The target is the exodeoxyribonuclease 7 small subunit from Bacillota.

Target sequence: MQFESAIKKLEEIVAKLEGGEVTLDEAMALYLAGVEALKNCEKLLIEAEQKVEIILRDERTAFVEG

Starting minibinder sequence: SAAQLRFVIELVVAAMVIEALREMNIGILEMLIALSRKLGGRDETTNRRIRTVTALIERMARSADNLMEQAEREYVEYLRRGGPN

Predicted starting complex, target first:
């Protein structure tokens, strides 16, 4: 849910950059907003990978112990 | 003239900002590639999401190219009008 909202925001920004003739000032603002949205998506993906890493660590520990 | 100088400065600033933002996106792309290798297929949902975000980065890169072309067109049109007049 949180990732889907973040990706939707990013897609909307990219579509505006691609679709319309915008002024150079508007395009700079949209590109900046896109970078911010992209950073949010990156953060969520890093967190997802960290959860996978924790699961694998726990599996290795359980194997050794048991 | 002052108007010509202001226009050239605004164009240069826009180009510098777009280039800096493009470089930030390249850094994020490199991080996502490394993340996908680290996952190695262990979480297909996250890998699909990485591919989606990567595709959006590529679309932003193409938009940056179009912005630079637009900036060049605006500069050429400014010169055709005889500058600030």
């Amino acid at each position: 849910m949180q990732f889907e909202s973040a990706i939707k925001k990013l897609e909307e920004i990219v579509a505006k950059l691609e679709g319309g003739e915008v002024t150079l000032d508007e395009a700079m603002a949209l590109y900046l907003a896109g970078v911010e949205a992209l950073k949010n998506c990156e953060k969520l993906l890093i967190e997802a990978e960290q959860k996978v890493e924790i699961i694998l660590r726990d599996e290795r520990t359980a194997f050794v112990e048991g | 003239s002052a108007a010509q100088l202001r226009f050239v400065i605004e164009l240069v600033v826009a180009a510098m900002v777009i280039e800096a933002l493009r470089e930030m996106n390249i850094g994020i792309l490199e991080m996502l590639i490394a993340l996908s290798r680290k996952l190695g297929g262990r979480d297909e949902t996250t890998n699909r999401r990485i591919r989606t975000v990567t595709a959006l980065i590529e679309r932003m890169a193409r938009s940056a190219d179009n912005l630079m072309e637009q900036a060049e067109r605006e500069y050429v049109e400014y010169l055709r009008r005889g500058g600030p007049n």

All structures and binding outcomes here are predictions drawn from computer models of the interface, not measurements.

The first variant carries p.Leu67Met in binder helix 2, where leucine touches target Ala27. Predicted binding is improved, and this becomes the working design. Methionine keeps that contact and adds target Met28, probably through its longer reach, although binder Ala14 loses target Leu24.

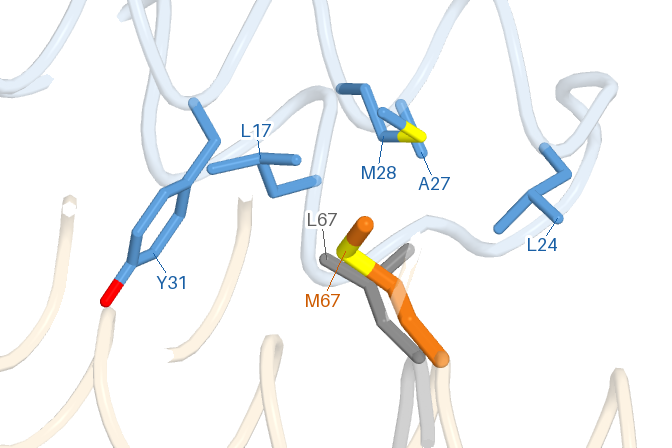
Binder p.Leu67Met (old side chain gray, new orange) with target residues including Ala27 and Met28 (blue). Each close-up shows one of several predicted models, with close polar atoms joined by dashes; the text follows the consensus of the predictions, so the two can differ.

In the binder's loop, p.Asp43Leu replaces an aspartate lying against target Val52. The predicted effect is strongly negative. No reliable binding arrangement emerges, so contacts cannot explain the result; the turn may prefer a small polar residue.

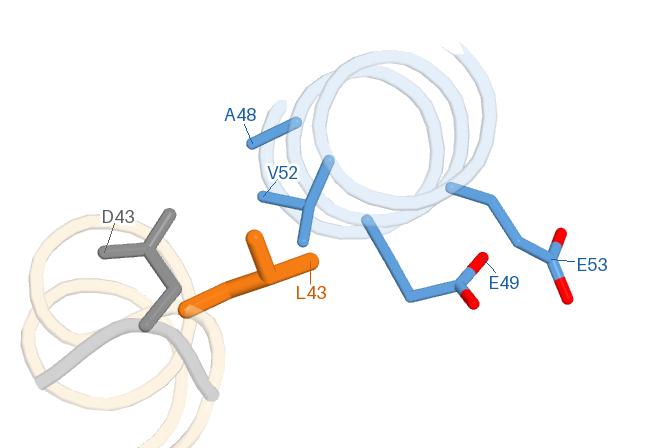
Binder p.Asp43Leu, overlaid on the earlier pose, near target Glu49 and Val52.

The next variant pairs p.Phe7His in helix 1 with p.Glu44Pro in helix 2; neither original residue steadily touches the target. The pair is predicted to be helpful, and both are kept. The new residues also lack steady contacts, but binder Lys38 gains a salt bridge to target Glu53. Neither mutation can be credited alone.

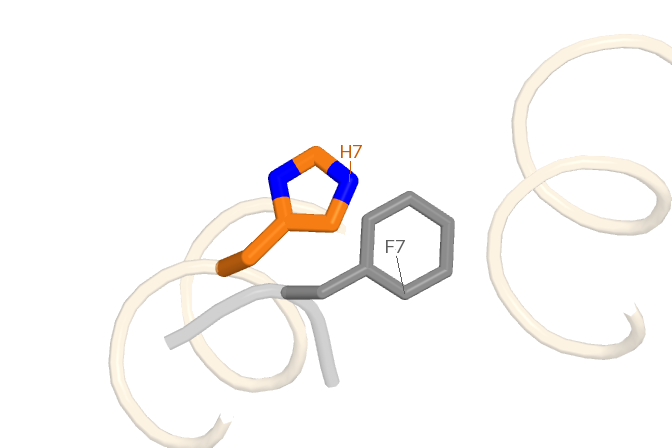
Binder p.Phe7His, with no target residue near enough to draw.

Mutation p.Met60Phe alters a helix 2 residue nestled among target Val14, Tyr31, Gly34 and Val35. Predicted binding is sharply reduced. The binder can no longer be placed with confidence, perhaps because a rigid ring cannot fit where flexible methionine does.

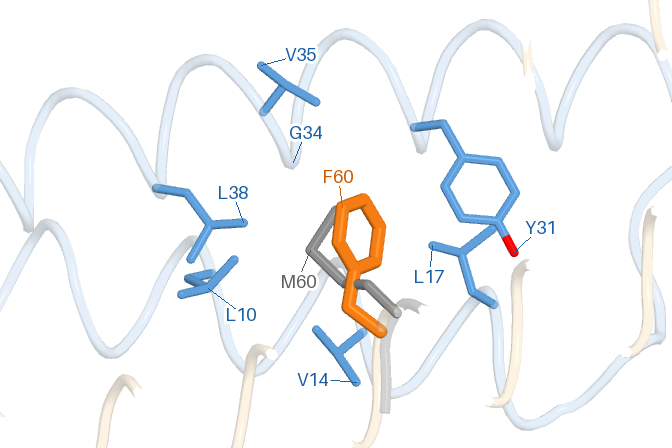
Binder p.Met60Phe among target Val14, Tyr31, Gly34 and Val35.

In helix 1, p.Leu21Arg changes a residue that meets target Tyr31, Leu32 and Val35. It is predicted to be very harmful. No dependable pose results, plausibly because burying a charge in this hydrophobic patch is costly.

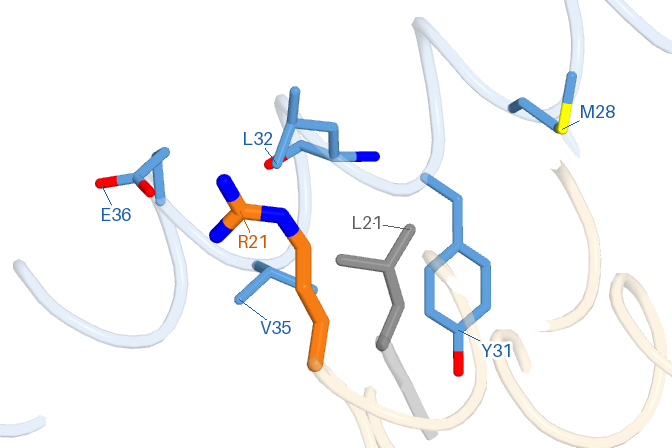
Binder p.Leu21Arg, overlaid on the earlier pose, near target Tyr31, Leu32 and Val35.

With p.Val53Tyr, a helix 2 valine touching target Phe3, Cys41 and Leu45 becomes aromatic. Predicted binding is essentially unchanged, and valine stays. Tyrosine meets target Phe3 and Ile7 as the binder shifts: helix 1 gains contacts with target Gly20, Thr23 and Leu24 while losing others with Met28 and Leu32. These changes may roughly cancel.

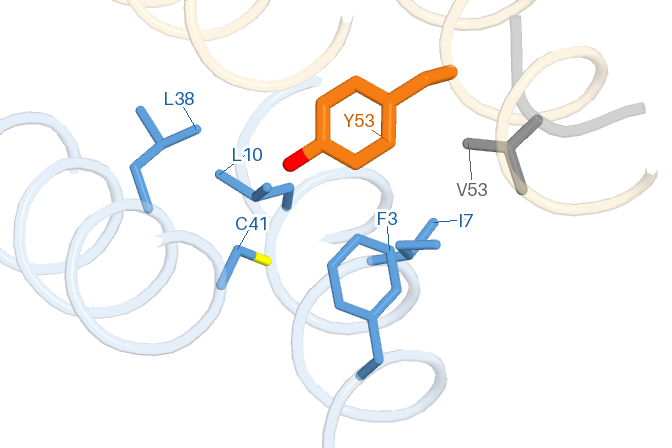
Binder p.Val53Tyr near target Phe3 and Ile7, with the old binder overlaid on the new pose.

Mutation p.Ile28Met replaces a helix 1 residue resting on target Leu38, Lys39 and Glu42. The predicted effect is large and negative. Methionine misses Glu42, and binder Leu21 and Asn25 lose target Val35 and Leu38, respectively, suggesting that isoleucine's shape supports the neighboring packing.

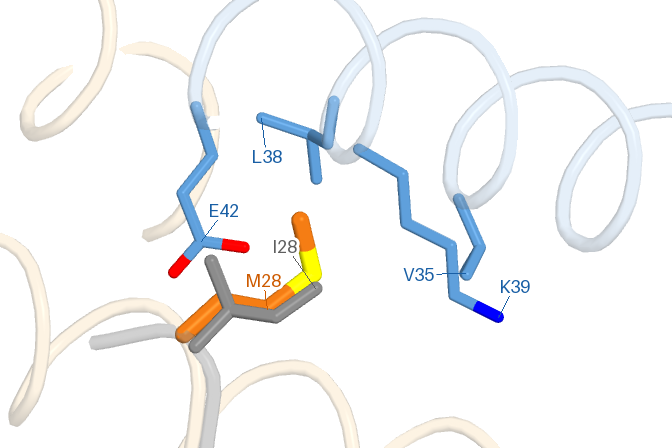
Binder p.Ile28Met with target Leu38, Lys39 and Glu42.

Near the end of helix 1, p.Leu39Phe enlarges a residue touching target Glu49. Predicted binding is greatly reduced. The ring also reaches target Glu53, but binder Asp43 loses target Val52 and binder Leu56 loses target Ile7. Extra bulk beside these acidic residues may unsettle the wider fit.

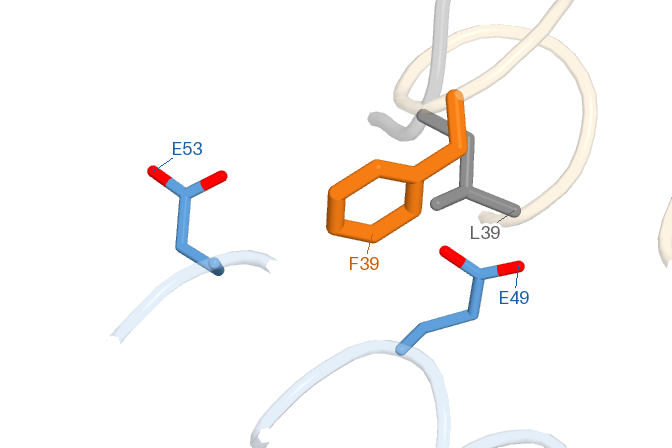
Binder p.Leu39Phe beside target Glu49 and Glu53.

Variant p.Ile28Leu revisits the isoleucine on target Leu38, Lys39 and Glu42. It is predicted to be very harmful. Like methionine, leucine loses Glu42, and the same neighboring contacts disappear. Both lack isoleucine's branch next to the backbone, which appears to matter here.

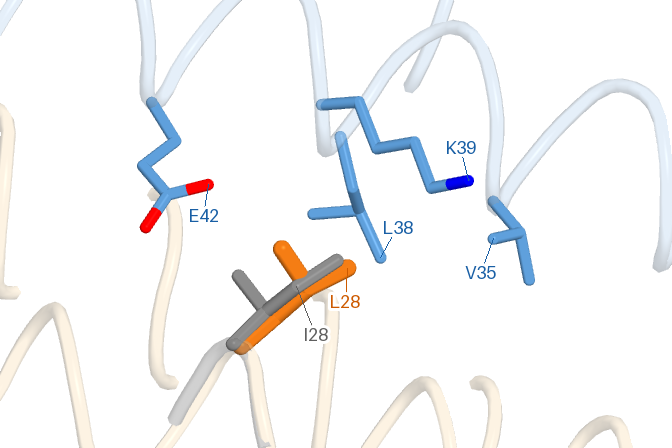
Binder p.Ile28Leu with target Leu38, Lys39 and Glu42.

Another variant combines p.Leu21Trp, at the contact with target Tyr31, Leu32 and Val35, and p.Asp43Phe, at the contact with target Val52. Together they sharply reduce predicted binding. Tryptophan loses target Leu32, while phenylalanine adds target Leu56. Either could be responsible, since both positions also fare poorly with the earlier single substitutions.

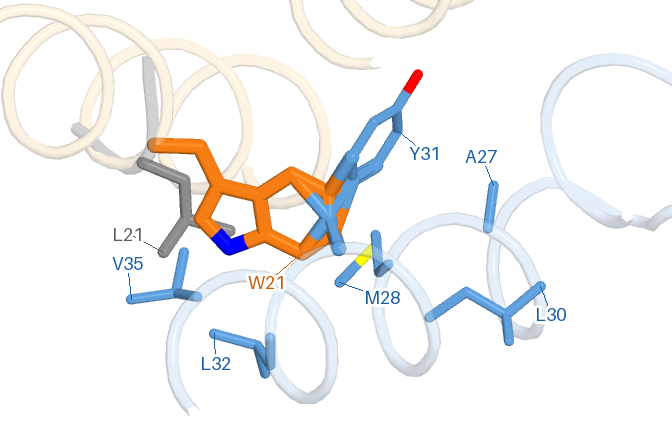
Binder p.Leu21Trp near target Tyr31, Leu32 and Val35.

In helix 2, p.Ile57Val shortens a side chain that meets target Leu38. The predicted effect is strongly negative. Valine keeps this contact, but binder Asn25 loses it and binder Ile28 loses target Lys39. Despite some gains elsewhere, the missing carbon may loosen packing between the helices.

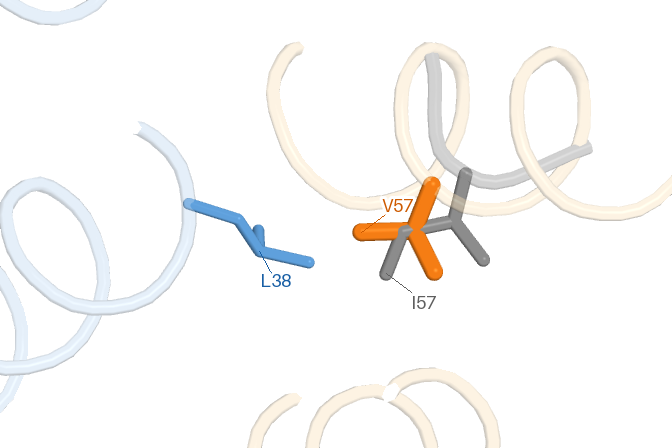
Binder p.Ile57Val beside target Leu38.

Mutation p.Gln70Glu adds a charge to a helix 2 residue that only grazes target Leu24. Predicted binding is reduced. Glutamate makes no steady contact, and binder Met67 loses target Met28, possibly because a carboxylate is poorly suited to this nonpolar edge.

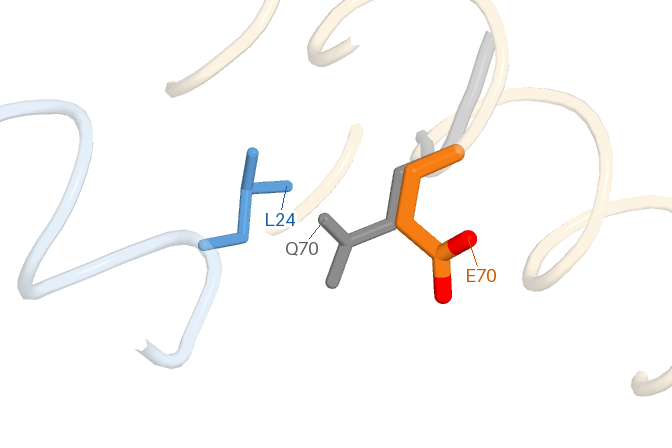
Binder p.Gln70Glu near target Leu24.

With p.Ile50Leu, a helix 2 residue lying on target Leu45 is exchanged for its isomer. This is predicted to be very harmful. The contact survives, but binder Val53 loses target Cys41 and binder Ile28 loses target Lys39, so the altered branching may disturb how both helices sit.

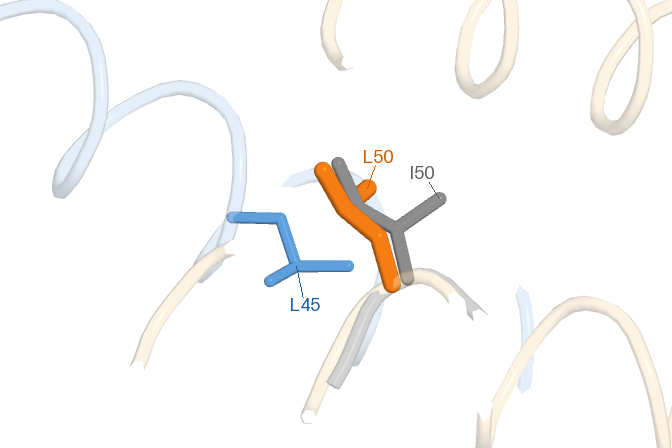
Binder p.Ile50Leu beside target Leu45.

The pair p.Leu11Val and p.Ala61Val changes one residue in each helix; the originals brush target Leu24 and Tyr31, respectively. The predicted effect is negative. Binder Val11 settles against Leu24 and Val61 remains marginal, while binder Ile28 loses target Leu38 and Lys39. That central loss may outweigh the gains, but neither mutation can be singled out.

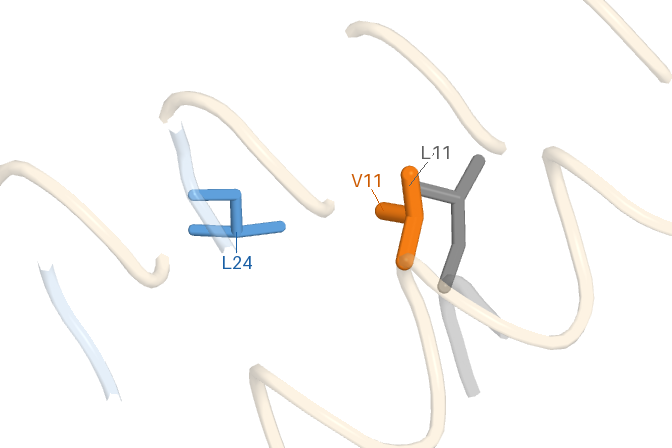
Binder p.Leu11Val beside target Leu24.

Variant p.Ile50Val trims the isoleucine on target Leu45. Predicted binding is greatly reduced. Valine retains Leu45 and binder Met31 gains target Ile46, so the contacts offer no explanation. Given the leucine result, both size and shape may matter here.

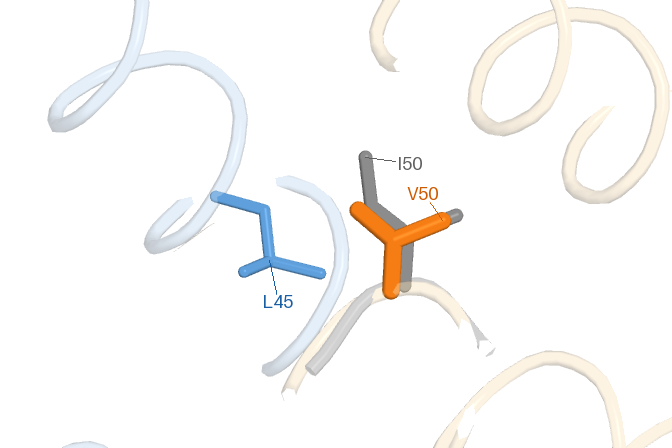
Binder p.Ile50Val beside target Leu45.

In helix 1, p.Asn25Leu replaces an asparagine that hydrogen-bonds to target Tyr31 and touches target Leu38. Predicted binding is improved, and the mutation joins the working design. Leucine contacts target Leu10 and Leu38, and the binder shifts. Binder His7 now hydrogen-bonds to the backbone of target Gly20, and binder Glu10 meets target Thr23 and Leu24, while helix 1 gives up contacts with target Met28 and Leu32. Because p.Val53Tyr brings similar changes without benefit, the gain likely comes from placing a nonpolar side chain between the target's leucines.

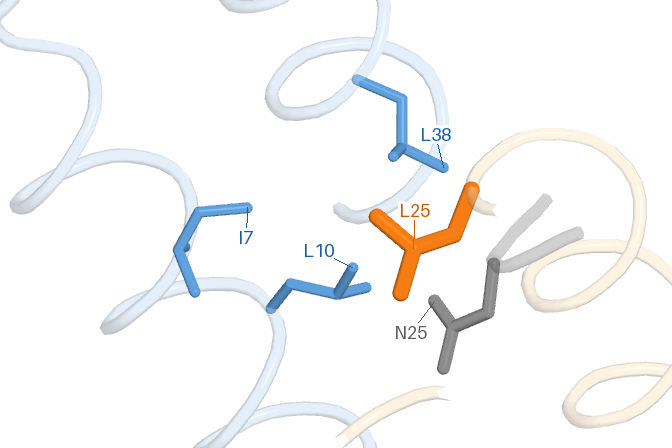
Binder p.Asn25Leu near target Leu10 and Leu38, with the old binder overlaid on the new pose.

Also in helix 1, p.His7Phe replaces the hydrogen-bond partner of target Gly20, alongside p.Ile9Phe at a residue skimming target Leu24. The pair is predicted to be harmless but is not kept. Binder Phe7 rests on target Glu21, binder Phe9 has no steady contact, and binder Glu10 loses target Leu24. The new packing may offset the lost bond.

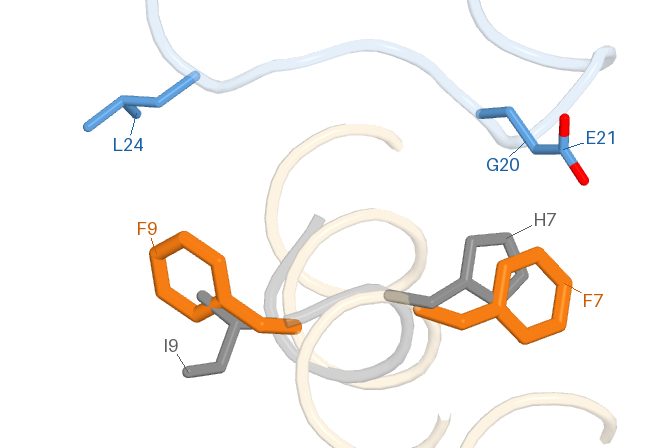
Binder p.His7Phe and p.Ile9Phe with target Gly20, Glu21 and Leu24.

Mutation p.Val53Thr introduces a hydroxyl where valine now touches target Phe3 and Ile7. Predicted binding is about the same, and valine is retained. Threonine only grazes both residues, which, with the tyrosine result, suggests a tolerant position.

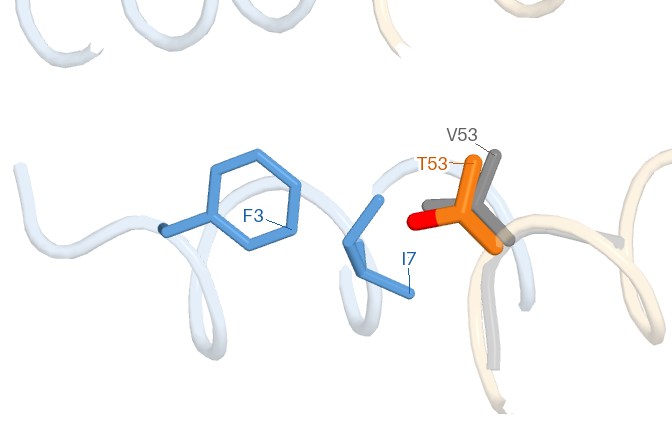
Binder p.Val53Thr near target Phe3 and Ile7.

The best design carries p.Phe7His, p.Asn25Leu, p.Glu44Pro and p.Leu67Met. Its predicted binding is greatly improved over the start, and its interface is modelled with confidence.

Final sequence: SAAQLRHVIELVVAAMVIEALREMLIGILEMLIALSRKLGGRDPTTNRRIRTVTALIERMARSADNMMEQAEREYVEYLRRGGPN

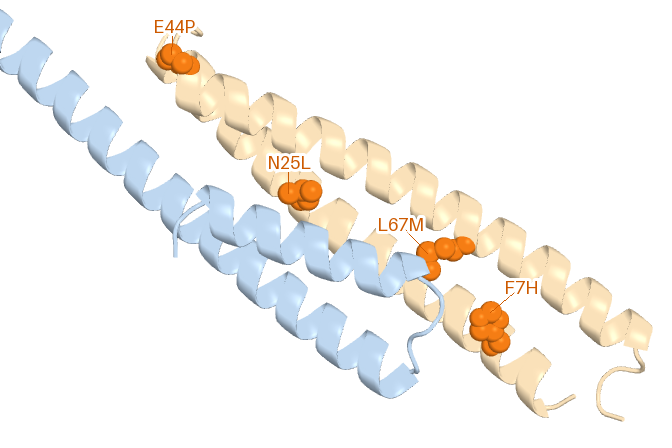
The final complex, with the target pale blue, the binder pale orange and the changed side chains as orange spheres.

The predictions favor a binder that lays an aliphatic face along the target's helices. At its center, binder Leu21, Met24, Leu25 and Ile28 cover target Phe3, Leu10, Tyr31, Val35, Leu38 and Cys41, and binder Met31 and Leu32 extend the strip to target Leu45. Leucine is preferred at positions 21 and 25, and isoleucine at 28. On helix 2, flexible methionines suit positions 60 and 67, which finish against target Val14 and Leu17. Polar contacts line the rim: binder Lys38 pairs with target Glu49, binder Arg48 and Arg49 with target Glu4, and binder Arg59 and Ser63 with target Glu18, though no variant tests these residues. Binder position 53 tolerates change, as do 7 and 9 when altered together.

The predictions disfavor arginine at binder position 21, phenylalanine at 39 or 60, glutamate at 70 and a large hydrophobic residue at loop position 43. Even the conservative replacements tried for binder Ile28, Ile50 and Ile57 carry large predicted penalties. These cautions all come from before the working design shifts, after which Ile50 and Ile57 no longer steadily touch the target, but they suggest that side-chain shape matters here alongside hydrophobicity.